Editing a minibinder against the prevent-host-death protein

The target is the prevent-host-death protein from an unclassified Aurantimicrobium.

Target sequence: MSVTLERKVFQSSELSRQPLPVFEAATVEPVEITRRDDDTLVLMSKRENDARDRLLELAAQIIAITVEDDPRPLGERCADVFNWMWALDAVDREQCALDLIRASRASFATKKAYLAMTELASWQATAAALADDLSNEPIQWHDINEPVEKP

Starting binder: MFPPFYDEDGSSLLTLKDGSRGRELRVNIRLIDDDNVLVLVEPIRYEDGETESEFRIYLLSVSELRGYVDDDEDLFLRIAALIYKREFAR

The predicted pose of the binder on its target:
């Protein structure tokens, strides 16, 4: 599979005249805004930008962990940085570390930050579930067996 | 919280793991409106190699959950924790 770096390009005048198509495109993925005498700009959703920032932070933390001369299992070394991982048992802690590394590599290879961010959120939610005692909360559950149009 | 990145339909996908028991939950969380969250859950067991065919569908109230969280990121993590405990804790 090849990674396609296709970005829609708009002129700044198009943004001024018809902003809605530009905003709609930028919500799906980053777009370029060309300017007459200045560098081309990139417009993207805040969600996309924040995900990219968090991916860079995750990668920097992984690099810092892996360059240390530390003989402990990778999961323990990661848990010293991502303290929520201590809620996981040793098997899951090790798998989490490997999954985060693999997902980060996939995100950089594909330029899709969500691959790493989804994996991170999934393990954080797992750890939160193991650490949290919400079973005693008065929460009303509605089990709906009706079809849902989106998945 | 940022839920895991929304699909085009405005939903978040999470995989809640229980590796020591060889199972996981594929969970889709969608805010329907200001107070209602729809949660679709697909339990999966590694040993069978097959996904259980039954989706479980829950409707949860944001206002009932609000006492535990300050923002939407924590809300989605709390929903995931509740689903995990409901599906896996017993």
């Amino acid at each position: 599979m090849s990674v396609t770096l296709e970005r829609k390009v708009f002129q700044s005048s198009e943004l001024s005249r018809q902003p809605l198509p530009v905003f709609e495109a930028a919500t799906v993925e980053p777009v370029e805004i060309t300017r007459r005498d200045d560098d081309t700009l990139v417009l993207m959703s805040k969600r996309e930008n924040d995900a990219r920032d968090r991916l860079l932070e995750l990668a920097a933390q992984i690099i810092a962990i892996t360059v240390e001369d530390d003989p402990r299992p990778l999961g323990e070394r990661c848990a010293d940085v991502f303290n929520w991982m201590w809620a996981l048992d040793a098997v899951d802690r090790e798998q989490c570390a490997l999954d985060l590394i693999r997902a980060s590599r996939a995100s950089f290879a594909t330029k899709k930050a969500y691959l790493a961010m989804t994996e991170l959120a999934s393990w954080q939610a797992t750890a939160a579930a193991l650490a949290d005692d919400l079973s005693n909360e008065p929460i009303q559950w509605h089990d709906i067996n009706e079809p849902v149009e989106k998945p | 919280m940022f839920p895991p990145f929304y699909d085009e339909d405005g939903s978040s996908l999470l995989t809640l793991k229980d590796g020591s028991r060889g199972r996981e939950l594929r969970v889709n969380i969608r805010l329907i409106d200001d107070d209602n969250v729809l949660v679709l859950v697909e339990p999966i067991r590694y040993e069978d190699g097959e996904t259980e065919s039954e989706f479980r569908i829950y409707l949860l109230s944001v206002s009932e959950l609000r006492g535990y969280v300050d923002d939407d990121e924590d809300l989605f993590l709390r929903i995931a924790a509740l689903i995990y405990k409901r599906e896996f804790a017993r």

All structures and binding effects here are computed predictions and would need testing at the bench.

1. Lys17→Ile + Arg30→Gln gives a large predicted loss. The binder's Lys17 forms salt bridges with target Asp99 and Glu119, lies against Trp123 and hydrogen-bonds to Thr126 through the backbone, whereas Arg30 only grazes target Pro151. The variant cannot be placed reliably. Removing a positive charge from between acidic partners is the likelier cause, though the edits are not separated.

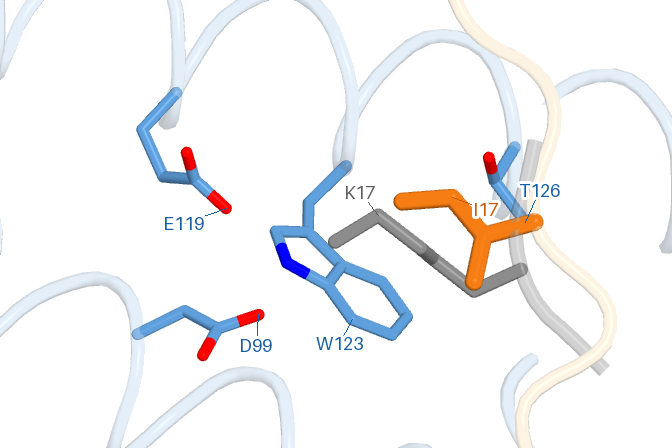
Lys17→Ile beside target Asp99, Glu119, Trp123 and Thr126, with the old side chain gray, the new one orange and target residues blue. Here and below, any dashes link polar atoms that lie close in one sampled model; the description keeps to bonds found in a majority of the models.

2. With Ile57→His + Ala81→Leu, predicted affinity is lower. Ile57, on a binder strand, pairs backbones with target Ile144 and touches both it and Val148; Ala81, on the binder's second helix, sits against target Ala128 and Ala129. No dependable pose emerges. Histidine may suit the nonpolar patch poorly, or leucine may crowd the alanines.

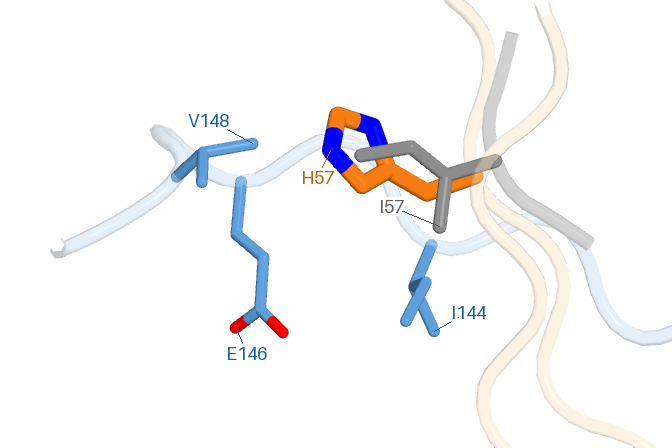
Ile57→His with target Ile144, Glu146 and Val148.

3. Phe5→His + Glu73→Arg also brings a predicted loss. The binder's Phe5 rests on target Tyr114 and Met117, and its Glu73 pairs with target Arg54. The variant's placement is uncertain, but a more polar ring and an arginine facing another arginine could each be unfavorable.

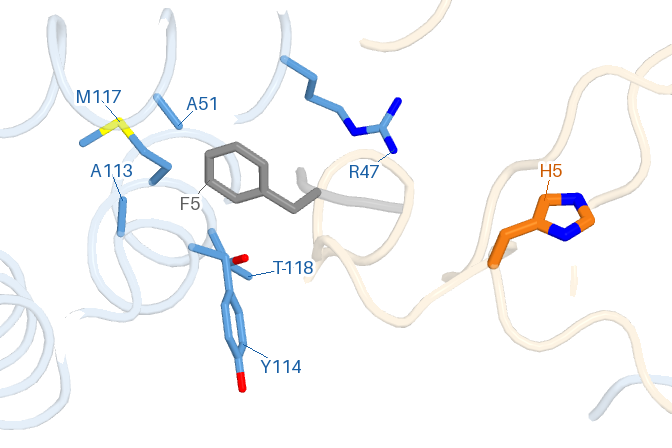
Phe5→His, overlaid on the earlier pose, with target Arg47, Ala51, Ala113, Tyr114, Met117 and Thr118.

4. Leu60→Val lowers predicted affinity. Leu60 reaches from a binder strand to the ring of target Trp141, and with valine the binding mode becomes unclear. The shorter, β-branched side chain probably covers the tryptophan less well.

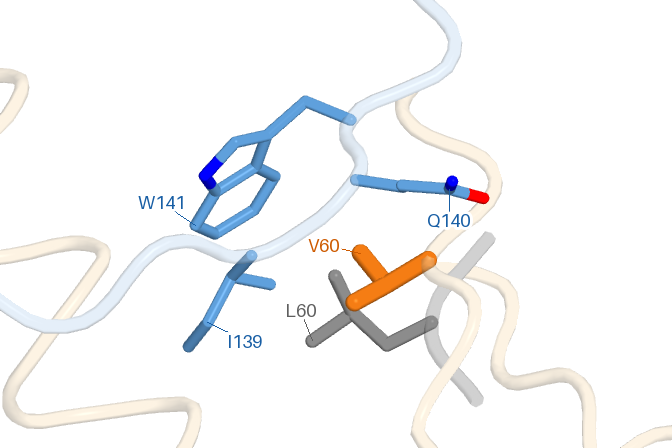
Leu60→Val with target Ile139, Gln140 and Trp141.

5. Leu38→Arg + Ile83→Tyr yields a predicted gain and becomes the best design so far. Binder position 38 has no consistent target contact before or after, and Tyr83 does not hold the contact Ile83 made with target Trp141. The pose shifts, separating binder Tyr58, Glu64 and Leu77 from target Trp141, Gln140 and Gln124, respectively. These contacts do not explain the gain, and neither edit can be credited alone.

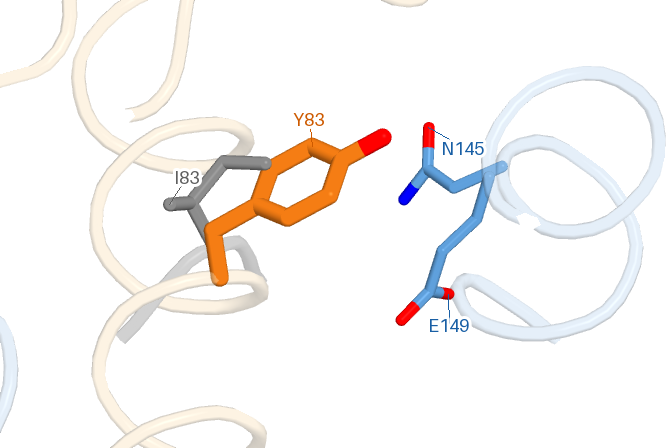
Ile83→Tyr, with the old binder overlaid on the new pose, near target Asn145 and Glu149.

6. Predicted affinity is higher with Phe55→Tyr + Leu82→Ser, and both edits are carried forward. In a binder loop, Tyr55 meets target Lys150, where phenylalanine had no regular partner. On the second helix, Ser82 trades leucine's nonpolar contacts with target Leu134 and Trp141 for a hydrogen bond to that tryptophan. Binder Tyr58 returns to Trp141, although Lys17 loses its salt bridge to target Asp99. Either new side chain could be responsible.

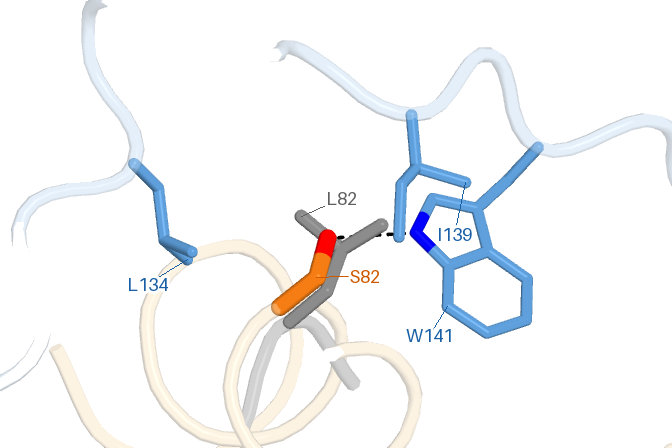
Leu82→Ser, with the old binder overlaid on the new pose, beside target Leu134, Ile139 and Trp141.

7. Arg86→Val causes a large predicted loss. The binder's Arg86 only brushes target Leu134 and Ile139, yet the variant has no trustworthy pose. Such light contact does not account for the result. The positive charge may matter near this acidic stretch of the target, or valine may weaken the binder's helix.

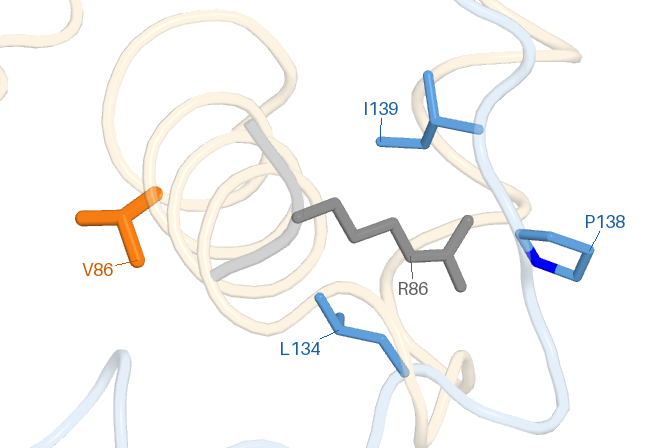
Arg86→Val, overlaid on the earlier pose, with target Leu134, Pro138 and Ile139.

8. For Leu16→Thr + Tyr83→Val, predicted affinity is lower. Binder Leu16 lies against target Ala125, while threonine instead touches and hydrogen-bonds to Thr126. Tyr83 contacts target Trp141 in the best design so far, and valine does too. The pose moves, and binder Lys17 loses its hold on Thr126. New contacts, including backbone pairing of binder Ser61 with target Gln140, apparently do not compensate.

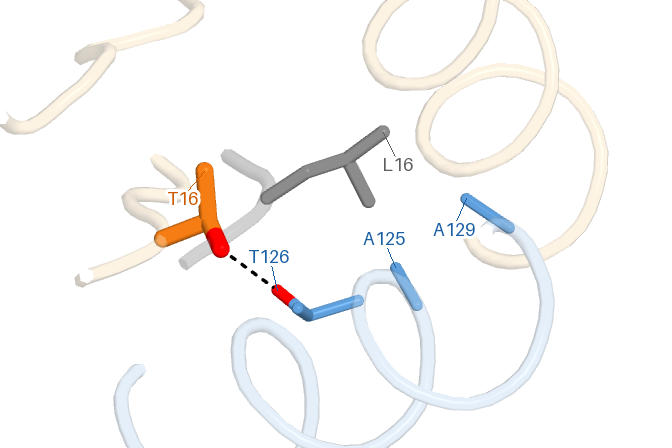
Leu16→Thr with target Ala125, Thr126 and Ala129.

9. Glu42→Ile produces a large predicted loss. Neither side chain at this binder strand position touches the target consistently. Elsewhere, binder Ser20 loses its backbone hydrogen bond to target Asp92, while a like-charge approach between binder Asp18 and Asp92 disappears. That hardly explains so large an effect; losing a negative charge in the vicinity of target Lys150 may contribute.

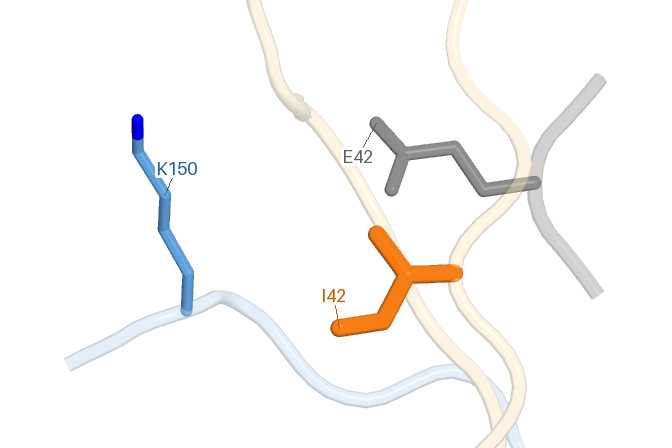
Glu42→Ile with target Lys150.

10. Predicted affinity is much lower with Tyr68→Trp + Lys85→Tyr. Binder Tyr68 just skims target Glu137, but Lys85 runs along target Leu130 and Leu134 and hydrogen-bonds to the backbone of Asp132. The variant finds no reliable position. A rigid ring probably cannot imitate lysine's flexible stem and charged tip, although the bulkier tryptophan may also interfere.

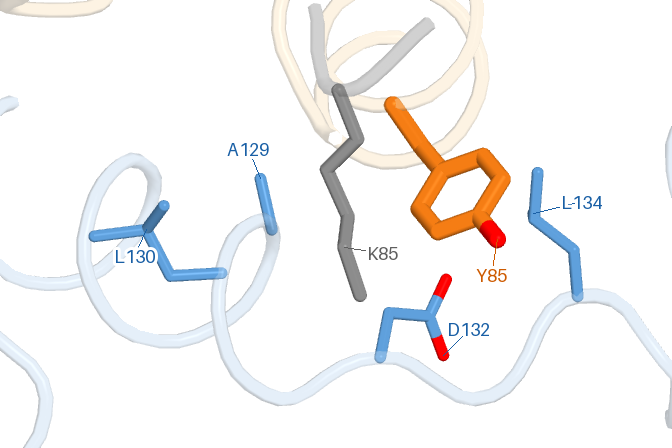
Lys85→Tyr with target Ala129, Leu130, Asp132 and Leu134.

11. Ile57→Glu + Tyr83→Ile results in a predicted loss. Binder Ile57 is by now only lightly engaged with target Ile144 and Asn145; glutamate lies against Ile144 and restores the backbone pairing. Ile83 keeps contact with target Trp141, though binder Ile79 loses it. Lys17 regains target Asp99 but no longer nestles against Thr126. This mixed picture leaves the loss unexplained.

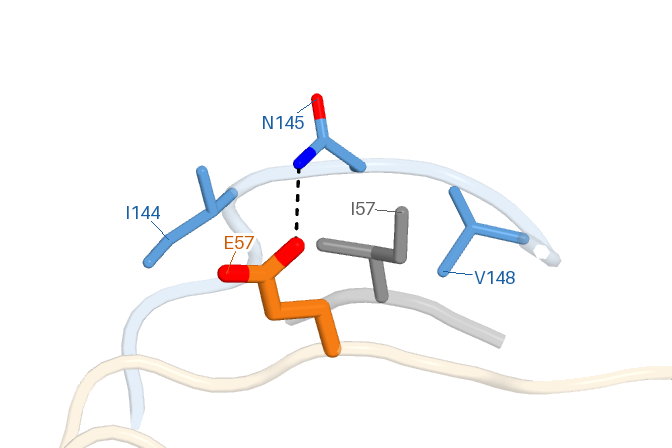
Ile57→Glu with target Ile144, Asn145 and Val148.

12. A large predicted loss follows Leu16→Asn + Tyr83→Gly. The edits remove the binder's leucine from target Ala125 and its aromatic ring from target Trp141, and the complex cannot be modelled with confidence. As in variant 8, a polar residue at 16 accompanies a smaller one at 83, so their effects remain entangled. Glycine may also loosen the helix.

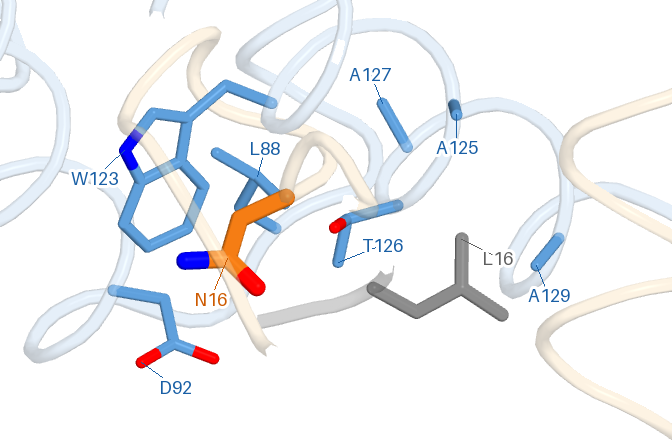
Leu16→Asn, overlaid on the earlier pose, with target Leu88, Asp92, Trp123, Ala125, Thr126, Ala127 and Ala129.

13. Glu42→Gln leaves predicted affinity lower. Again neither residue has a lasting target contact, while binder Thr15 and Lys17 fit less closely against target Ser122 and Thr126. Glutamine keeps glutamate's shape and polarity without its charge, and costs less than isoleucine did, suggesting that both charge and polarity matter here.

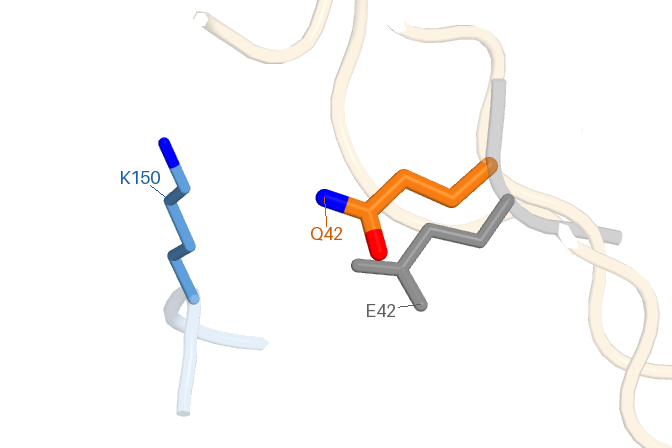
Glu42→Gln with target Lys150.

14. Thr15→Ala + Tyr68→Phe gives a predicted loss. Binder Thr15 sits against target Ser122, whereas alanine makes only a backbone hydrogen bond there. Phe68 settles more closely on target Glu137 than tyrosine did, and binder Arg78 reaches target Leu134. However, binder Ser20 and Lys85 lose their hydrogen bonds to target Asp92 and Asp132, which may outweigh the added contact.

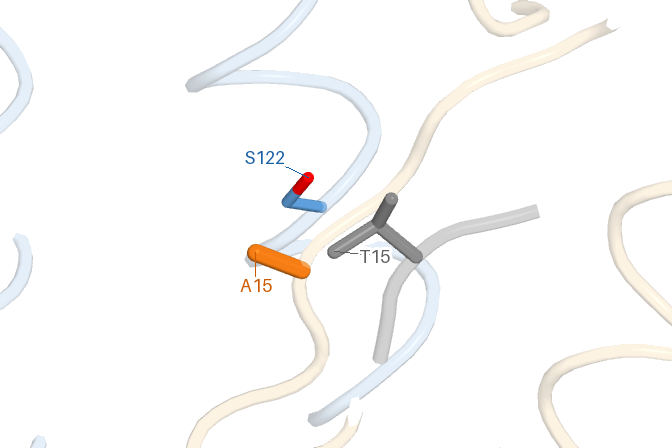
Thr15→Ala with target Ser122.

15. Leu77→Gln brings a predicted gain, making this the best design so far. On the binder's second helix, glutamine preserves leucine's contact with target Ala125 and adds a hydrogen bond to its backbone. Nearby, binder Arg78 closes on target Leu134, and Ser82 on Glu137 and Trp141. The amide seems to supply a polar anchor that seats the helix better.

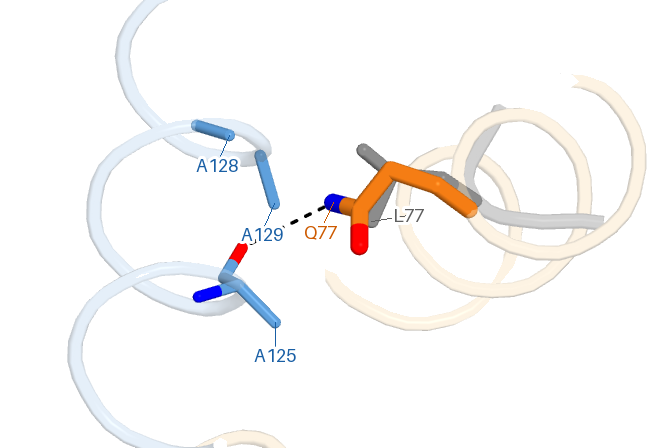
Leu77→Gln with target Ala125, Ala128 and Ala129.

16. With Tyr55→Ser + Glu87→Lys, predicted affinity is far lower. Binder Tyr55 lies against target Lys150 and Glu87 against target Trp141; neither replacement keeps a regular contact. Binder Ile57 also leaves target Val148, and Gln77 fits less closely on Ala125. A new salt bridge from binder Arg78 to target Asp132 apparently cannot offset this, and either edit could be the main cause.

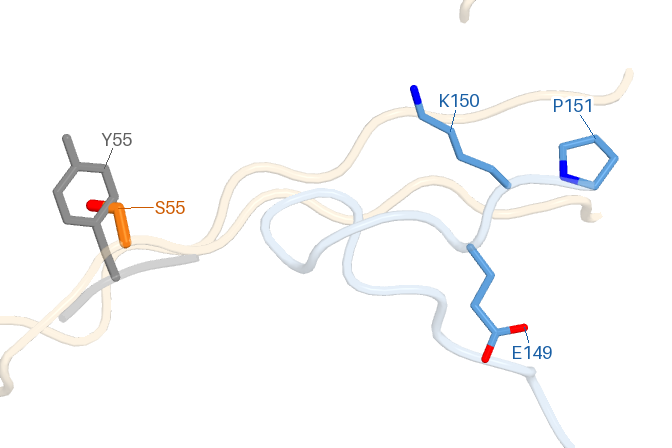
Tyr55→Ser with target Glu149, Lys150 and Pro151.

The best design overall is variant 15, which carries Leu38→Arg + Phe55→Tyr + Leu77→Gln + Leu82→Ser + Ile83→Tyr. It shows a large predicted gain over the starting binder, and its interface is modelled with confidence.

Final binder: MFPPFYDEDGSSLLTLKDGSRGRELRVNIRLIDDDNVRVLVEPIRYEDGETESEYRIYLLSVSELRGYVDDDEDLFQRIAASYYKREFAR

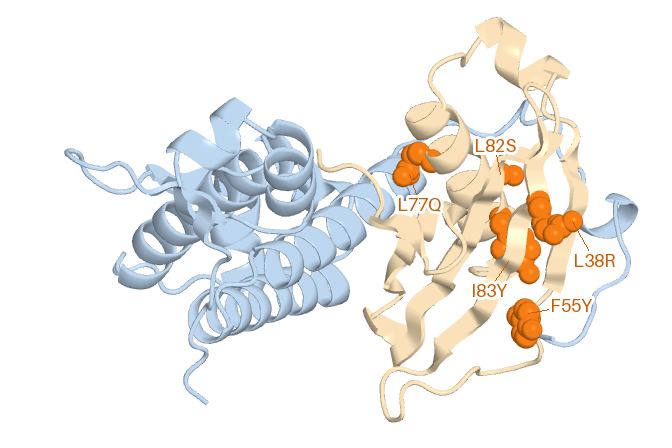
The whole final complex, with the target pale blue, the binder pale orange and side chains that differ from the start as orange spheres.

The predictions favor a binder that covers both the target's helix around Ala125 and the long tail after it. Along that helix, they favor a positive Lys17 for target Glu119, a nonpolar Leu16 and small Ala81 against target Ala125 and Ala129, and Gln77 bonding to the backbone of Ala125. Binder Lys85 suits the helix's end, offering its stem to target Leu130 and Leu134 and hydrogen bonds to the backbone.

In the tail, target Trp141 is the hub, met by binder Tyr58, Leu60, Ile79, Tyr83 and Glu87, with a hydrogen bond from Ser82. Binder Arg78 and Arg86 engage target Glu137, and Ile57 touches Val148. Target Lys150 takes the ring of binder Tyr55 and, in the final model, a salt bridge from Glu42.

The clearest things to avoid, each tested alone, are shortening binder Leu60 to valine, replacing Arg86 with valine and neutralizing Glu42. Paired edits also argue, less firmly, against removing the lysines at 17 and 85, making position 16 polar or shrinking Tyr55 and Tyr83.